Researcher: The target is a DUF4326 domain-containing protein from Chelatococcus.

Target sequence: MPLPRRHQRSRAKGARLPEGVVYVGRPSKWGSPFDIRSPAVTAMLNHAIERTKEQYRSAPRQWRRRMPRTAKNRQWAAKELYRSWLLGTLHELPEPIRAALPAQLPVPPSIEEMAAELGGREIACWCAVDAPCHGDVLRLGAKAGRLAITINSPPPDIYGVTPSDLKERLPPMFLGR

Starting binder: MTFEEEREAFKELLRAFRRFRVFGRSEEELKRGKEYILENYSPLIASFVKDLSLDDFNTFLRLMGKIL

Backbone model:
């Protein structure tokens, strides 16, 4: 089951998203709270740059790598913060990054919400398709939620399973309980 | 294996991964885990992971762990 595509939304005048494609940028509920120019993204990128320097400090000169401050590397840092926020692991980040987090963050979307509203649907964001994007984390969360429904659904009977039966049989964890 | 038996076995696998923290530790452990699922589970389950990169597989497992 392939991961549904992510589209880059057009800025052209009068452009519209294809029917059934969900916009996941700000200000929608799916938008990332981590602006690529924010202190948190800068701190994440700085940490990665220092780790890259440490990783290659003793390497021969021709193998030494630097992590440049490109737009794509800022997008990578923003995606990594989004991942940690969604997983509930921001507190595990290094202190310089934790200190730079926004003072107030909204509650991340639940995996149940991702499955219900994004599952099986293509998404759109302003990010280039080949750039790191929080939308790619959302696609994985929606996919995880759909598998969880699949493995917790009642077994197919000889008469089939109706959609109304699924709500009555879902474990509380799929209902936010 | 029946579909019901397969579902229960997969749920037990995910609980074990969470309890022992086997997945998400190293690239080799992630690769072994992904290969195990592809080799031992039907397309109904295996199709959810077969096209994932190892990094995406790690994130997917961690998200599954939040559900279970």
């Amino acid at each position: 089951m392939p991961l549904p595509r992510r589209h880059q939304r057009s800025r052209a005048k009068g452009a519209r998203l294809p029917e059934g494609v969900v916009y996941v940028g700000r200000p929608s509920k799916w938008g990332s709270p981590f602006d690529i120019r924010s202190p948190a993204v800068t701190a994440m990128l700085n940490h990665a740059i220092e780790r890259t320097k440490e990783q290659y400090r003793s390497a021969p000169r021709q193998w030494r790598r630097r992590m440049p401050r490109t737009a794509k590397n800022r997008q990578w840092a923003a995606k990594e913060l989004y991942r940690s926020w969604l997983l509930g692991t921001l507190h595990e980040l290094p202190e310089p990054i934790r200190a730079a987090l926004p003072a107030q963050l909204p509650v991340p979307p639940s995996i149940e919400e991702m499955a219900a509203e994004l599952g099986g649907r293509e998404i759109a964001c302003w990010c280039a398709v080949d750039a790191p994007c929080h939308g790619d984390v959302l696609r994985l969360g929606a996919k995880a939620g759909r598998l969880a429904i699949t493995i917790n659904s009642p077994p197919p009977d000889i008469y089939g399973v109706t959609p109304s039966d699924l709500k009555e049989r879902l474990p509380p964890m799929f209902l936010g309980r | 294996m029946t579909f019901e038996e397969e579902r229960e076995a997969f749920k037990e696998l995910l609980r074990a991964f969470r309890r022992f923290r086997v997945f998400g530790r190293s690239e080799e452990e992630l690769k072994r885990g992904k290969e195990y699922i592809l080799e031992n589970y039907s397309p109904l389950i295996a199709s959810f992971v077969k096209d994932l990169s190892l990094d995406d597989f790690n994130t997917f497992l961690r998200l599954m762990g939040k559900i279970l």

Modeller: All structures and binding effects here are computed predictions, not measurements.

Researcher: Rate p.Ala16Gln in the binder: does it help, hurt or do neither?

Modeller: It is predicted to help, and becomes the incumbent. Ala16 in helix 1 has no steady contact, whereas the longer glutamine reaches target Leu170. The pose also shifts, and binder Phe48 gains a backbone hydrogen bond to target Lys143, so the benefit may be partly indirect.

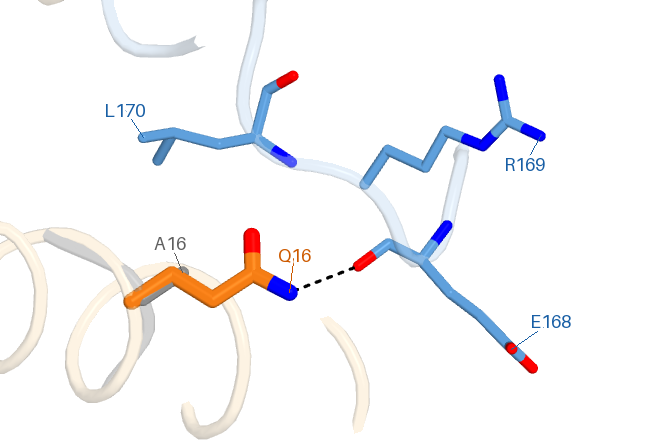
p.Ala16Gln, with the old side chain in gray overlaid on the new pose, the new one in orange, and target Glu168, Arg169 and Leu170 in blue. Throughout, dashed lines are the polar contacts of just the one model drawn; a bond that most other predictions lack is treated as absent in the text.

Researcher: What is the net effect of giving the incumbent p.Phe48Met?

Modeller: A large predicted loss, so it is dropped. Phe48 in helix 3 lies against target Met1, Lys143, Arg146, Leu147 and Thr150. Methionine keeps only Leu147 and loses the backbone hydrogen bond to Lys143. A flexible, nonpolar chain apparently holds this patch poorly.

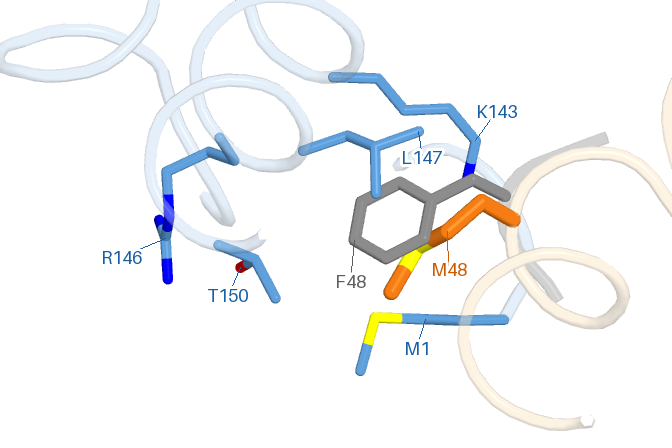
p.Phe48Met with target Met1, Lys143, Arg146, Leu147 and Thr150.

Researcher: Does p.Phe20Tyr + p.Gly33Met leave affinity intact?

Modeller: Predicted affinity actually rises, and both carry forward. Loop residue Phe20 only grazes target Leu170 and Leu175, while tyrosine settles against Leu175. In helix 2, methionine turns glycine's marginal contact with target Phe174 into real packing. Better coverage of this hydrophobic stretch probably helps, though neither mutation can be credited alone.

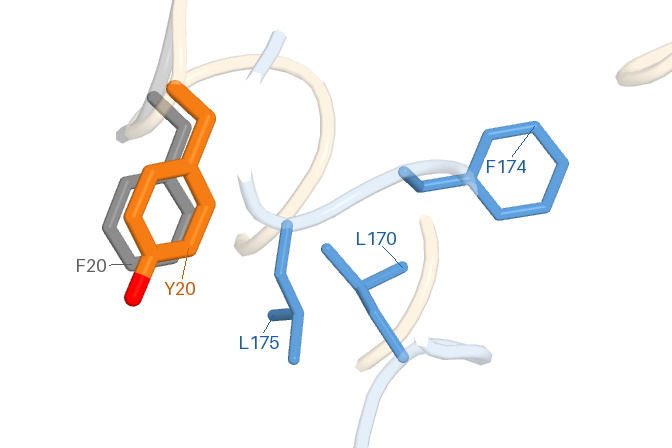
p.Phe20Tyr with target Leu170, Phe174 and Leu175.

Researcher: Should I expect p.Glu29Asp to boost binding?

Modeller: No, expect little change, and the incumbent stays. This helix 2 residue keeps its charge, and neither length makes steady contact with the target.

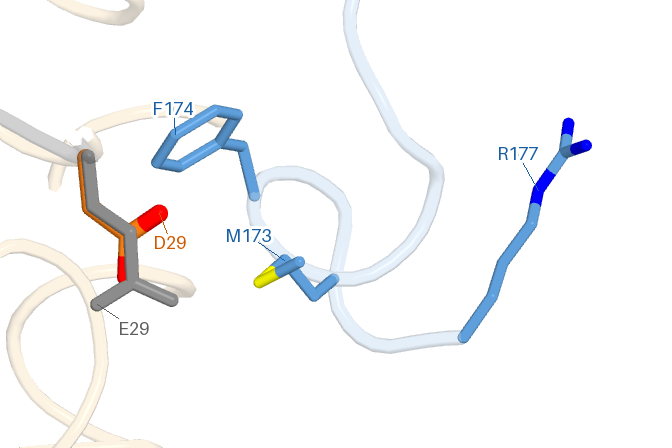
p.Glu29Asp with target Met173, Phe174 and Arg177.

Researcher: How would you rate p.Glu5Lys?

Modeller: Neutral in the prediction, and not kept. It reverses a charge in helix 1, but neither side chain has a lasting partner on the target.

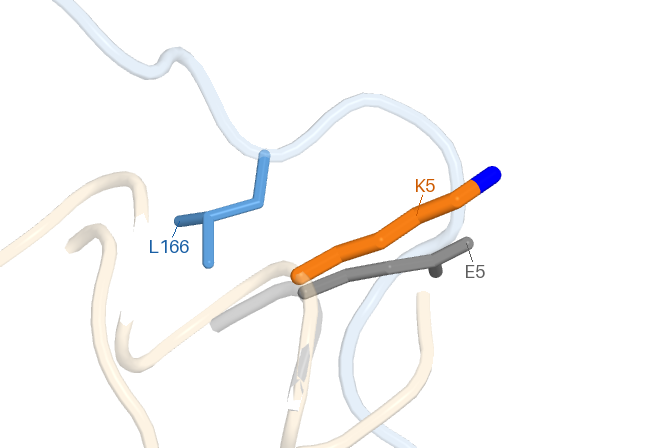
p.Glu5Lys with target Leu166.

Researcher: What is the net effect of p.Asp51Leu?

Modeller: A large loss in modelled binding, so Asp51 stays. This loop aspartate brushes target Met1 and Pro2. Leucine packs against Pro2, but the pose shifts: binder Ser47 and Phe48 lose target Met1, and binder Arg7 loses its packing on target Ile151. Those losses seem to outweigh new contacts from binder Tyr20 and Tyr36.

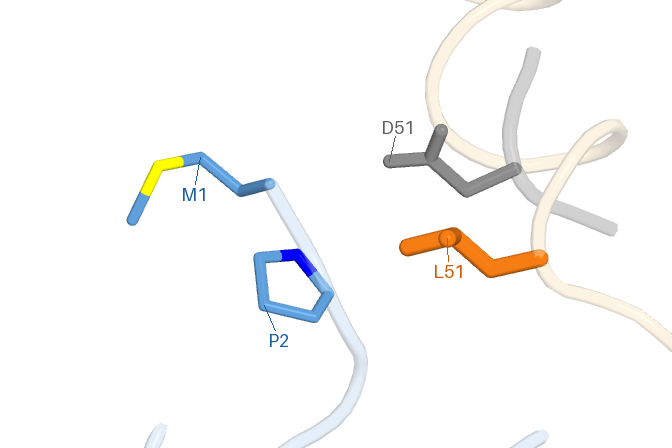
p.Asp51Leu with target Met1 and Pro2.

Researcher: Does affinity survive p.Glu12Met?

Modeller: Yes, predicted affinity is intact, and the incumbent stands. Glu12 in helix 1 has no steady contact, and methionine only skims target Leu170, probably too lightly to matter.

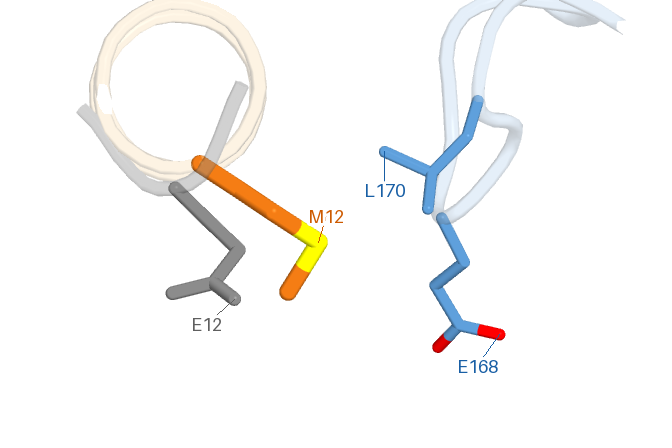
p.Glu12Met with target Glu168 and Leu170.

Researcher: Should I expect a boost from p.Phe48Gln?

Modeller: Yes, a boost is predicted, giving a new incumbent. Glutamine covers less than the ring, but still packs on target Lys143 and Leu147, keeps the backbone hydrogen bond, and adds a side-chain hydrogen bond to Lys143. Methionine cannot offer that bond, which may explain their different fates. The pose shifts too, bringing binder Phe3 onto target Ile151 and binder Phe23 onto target His47 and Arg51, while some helix 1 contacts lapse.

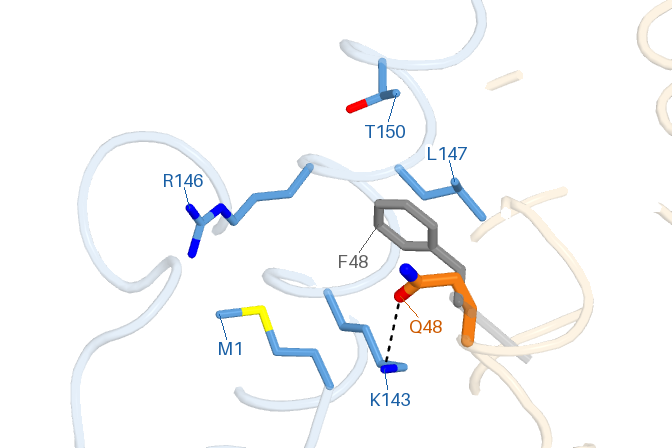
p.Phe48Gln with target Met1, Lys143, Arg146, Leu147 and Thr150.

Researcher: Does p.Arg18Val + p.Phe60Ile help, hurt or do neither?

Modeller: It hurts badly in the prediction, and both are discarded. Position 18 in helix 1 has no steady contact either way. Phe60 in helix 4 spans target Lys143, Ala144 and Leu147; isoleucine trades Leu147 for Leu140, and the pose moves. I suspect the lost ring, but the pair cannot establish that.

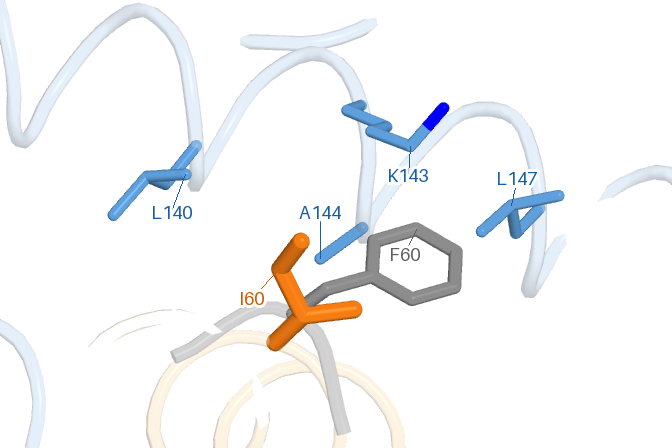
p.Phe60Ile with target Leu140, Lys143, Ala144 and Leu147.

Researcher: What is the net effect of p.Phe60Val alone?

Modeller: A large predicted loss, so Phe60 remains. Valine touches target Leu140 and Ala144 but reaches neither Lys143 nor Leu147. Both beta-branched replacements miss Leu147, suggesting that this site needs the ring's reach as well as hydrophobicity.

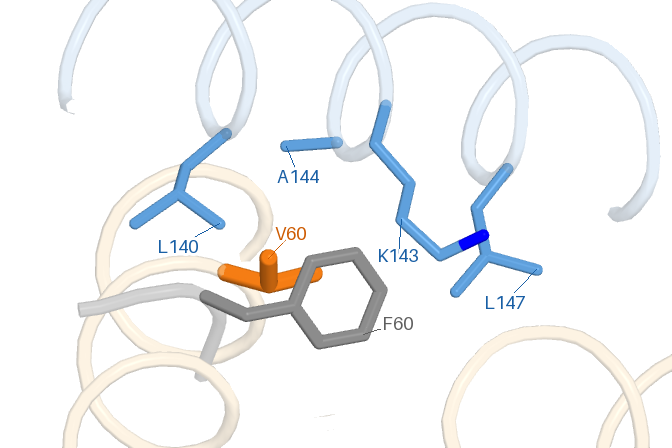
p.Phe60Val with target Leu140, Lys143, Ala144 and Leu147.

Researcher: Does p.Met64Ile leave affinity intact?

Modeller: No, computed affinity drops, and methionine stays. Both pack from helix 4 against target Ala144, Leu147 and Ala148, so local contacts don't explain it. The stiffer, branched isoleucine may seat differently: the pose shifts, and binder Phe3 loses target Ile151 while binder Phe23 loses target His47 and Arg51.

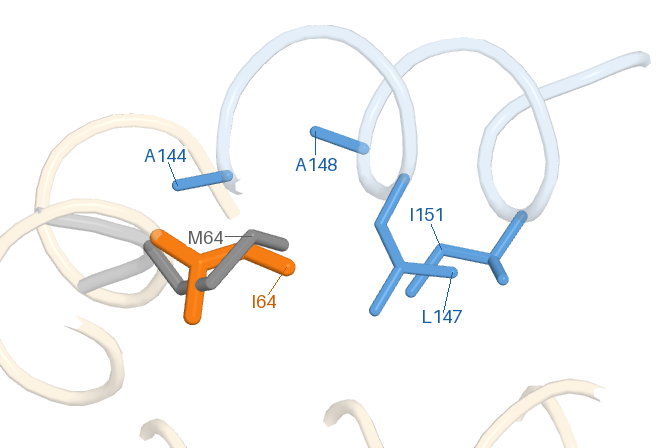
p.Met64Ile with target Ala144, Leu147, Ala148 and Ile151.

Researcher: Is p.Leu44Arg + p.Asn58Asp likely to boost binding?

Modeller: No, expect about the same, and neither is kept. Leu44 in helix 3 rests on target Leu147, Thr150 and Tyr159, whereas arginine only grazes that area in a shifted pose. Position 58 in helix 4 stays at the fringe of target Arg83. The contacts don't show why the lost packing costs so little.

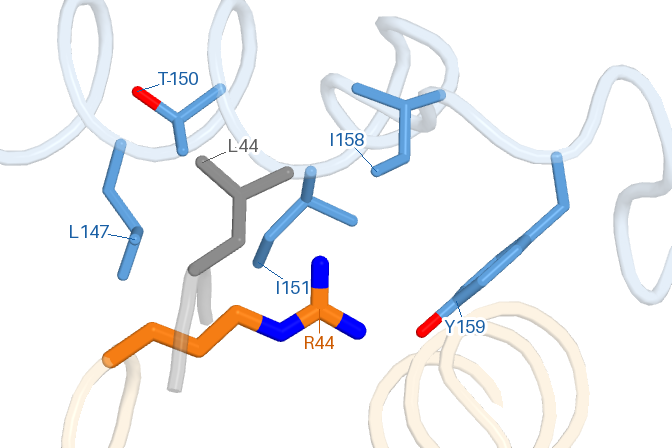
p.Leu44Arg with target Leu147, Thr150, Ile151, Ile158 and Tyr159.

Researcher: How does p.Gln48Trp rate?

Modeller: It is predicted to hurt heavily, so Gln48 stays. Tryptophan packs on target Leu147 and Ile151 and keeps the backbone bond to Lys143, but loses the side-chain bond and packing there. Binder Leu44 and Ile45 also lose target Thr150 and Ile151, respectively, perhaps through crowding. Across position 48, the better residues, glutamine and phenylalanine, both pack on Lys143.

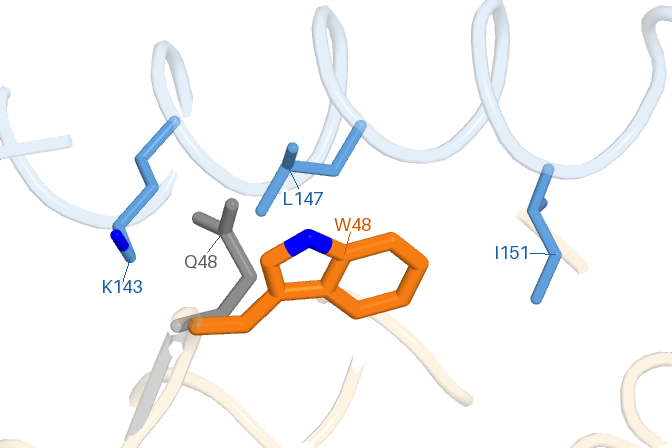
p.Gln48Trp with target Lys143, Leu147 and Ile151.

Researcher: What does p.Phe3Tyr + p.Glu8Gln do to binding overall?

Modeller: The prediction is a net loss, and both are dropped. Phe3 in helix 1 packs on target Ile151, Pro154 and Tyr159. Tyrosine instead lies against Pro155 and hydrogen-bonds to the Thr150 backbone, which may not repay the lost packing. Position 8 has no steady contact either way, though its share isn't isolated.

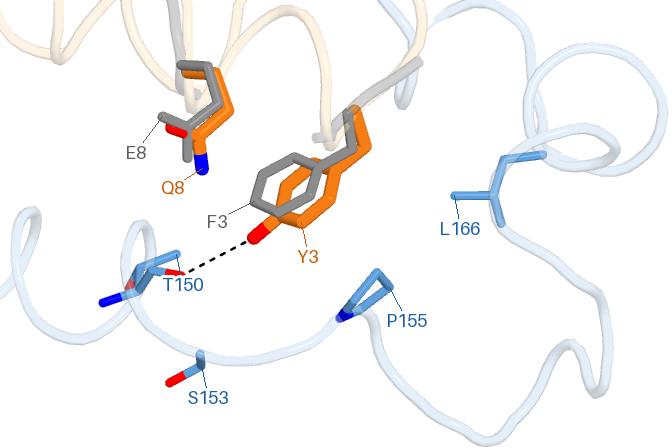
p.Phe3Tyr + p.Glu8Gln, with the old binder overlaid on the new pose, and target Thr150, Ser153, Pro155 and Leu166.

Researcher: Does affinity hold with p.Asp56Glu + p.Asn58Asp?

Modeller: Yes, modelled affinity holds, and the incumbent is unchanged. In helix 4, either acid at 56 packs on target Leu140. Asp58 turns a faint contact with target Arg83 into a salt bridge, but binder Asp55 loses its own bridge to that arginine, so this looks like an exchange of partners.

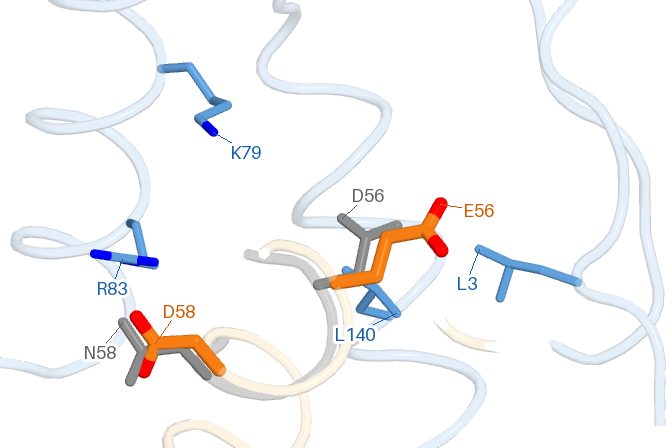
p.Asp56Glu + p.Asn58Asp with target Leu3, Lys79, Arg83 and Leu140.

Researcher: Should I expect p.Leu13Phe + p.Arg62Ser to boost binding?

Modeller: No, expect no real change, and neither carries forward. In helix 1, phenylalanine swaps leucine's contact with target Leu170 for Pro171 and Phe174. In helix 4, serine still touches target Leu87 and removes a positive charge near target Arg83. That relief sounds useful, but the pair shows no benefit.

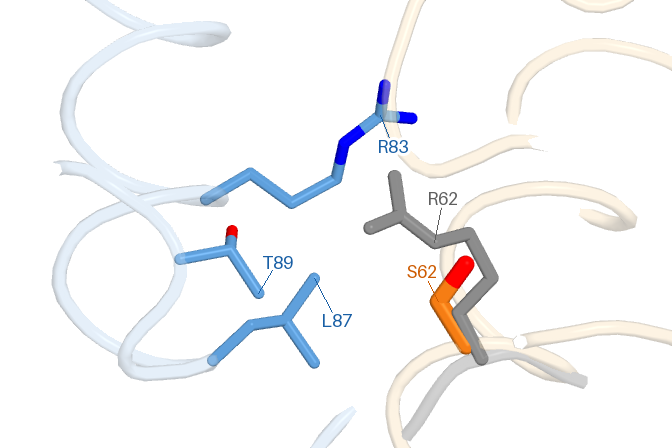
p.Arg62Ser with target Arg83, Leu87 and Thr89.

Researcher: Rate p.Asp56Glu by itself.

Modeller: Predicted neutral, and not adopted. The longer side chain keeps the same charge and the same packing on target Leu140.

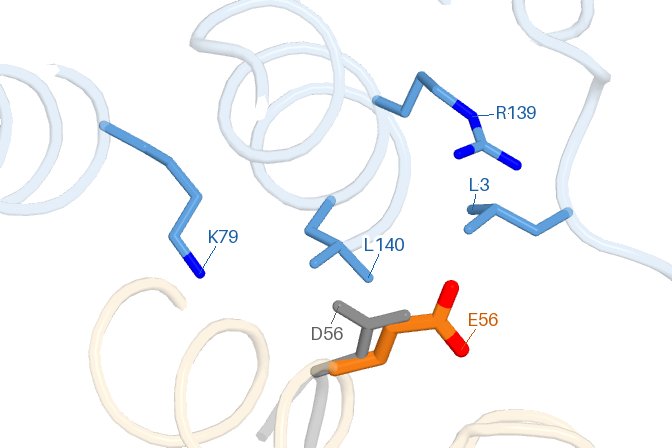
p.Asp56Glu with target Leu3, Lys79, Arg139 and Leu140.

Researcher: Which design is best overall?

Modeller: The one carrying p.Ala16Gln + p.Phe20Tyr + p.Gly33Met + p.Phe48Gln. It is predicted to bind far better than the start, with a confidently modelled interface.

Final binder: MTFEEEREAFKELLRQFRRYRVFGRSEEELKRMKEYILENYSPLIASQVKDLSLDDFNTFLRLMGKIL

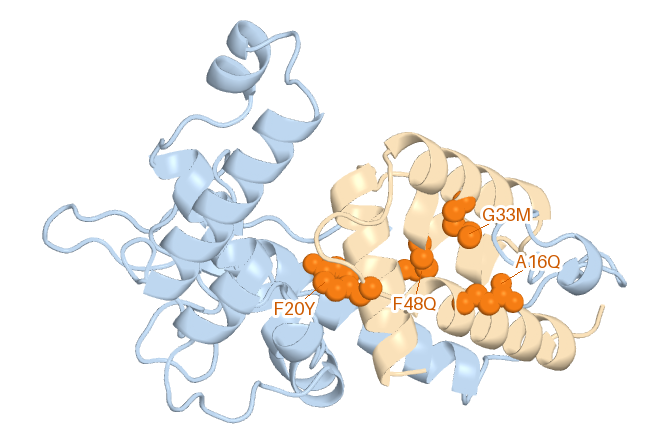
The final complex, target in pale blue and binder in pale orange, with side chains that differ from the start as orange spheres.

Researcher: What does this target want from a binder?

Modeller: The predictions favor hydrophobic coverage of the target helix from Leu140 to Ile151, notably a ring at binder position 60 and unbranched methionine at 64, supported by Phe3, Leu63 and Ile67. At binder 48, they favor glutamine, which both packs on and hydrogen-bonds to target Lys143.

The target's stretch from Leu170 to Leu175 appears to reward side chains long enough to reach it, as with binder Gln16 and the Tyr20 and Met33 pair. Binder Asp55 supplies an acid for target Lys79 and Arg83, though another acid nearby brings no predicted gain.

The predictions argue against beta-branched residues at binder 60 and 64, methionine or tryptophan at 48, leucine at 51, and possibly tyrosine at 3. Changes at binder 5, 12 and 29, which hardly meet the target, make little predicted difference.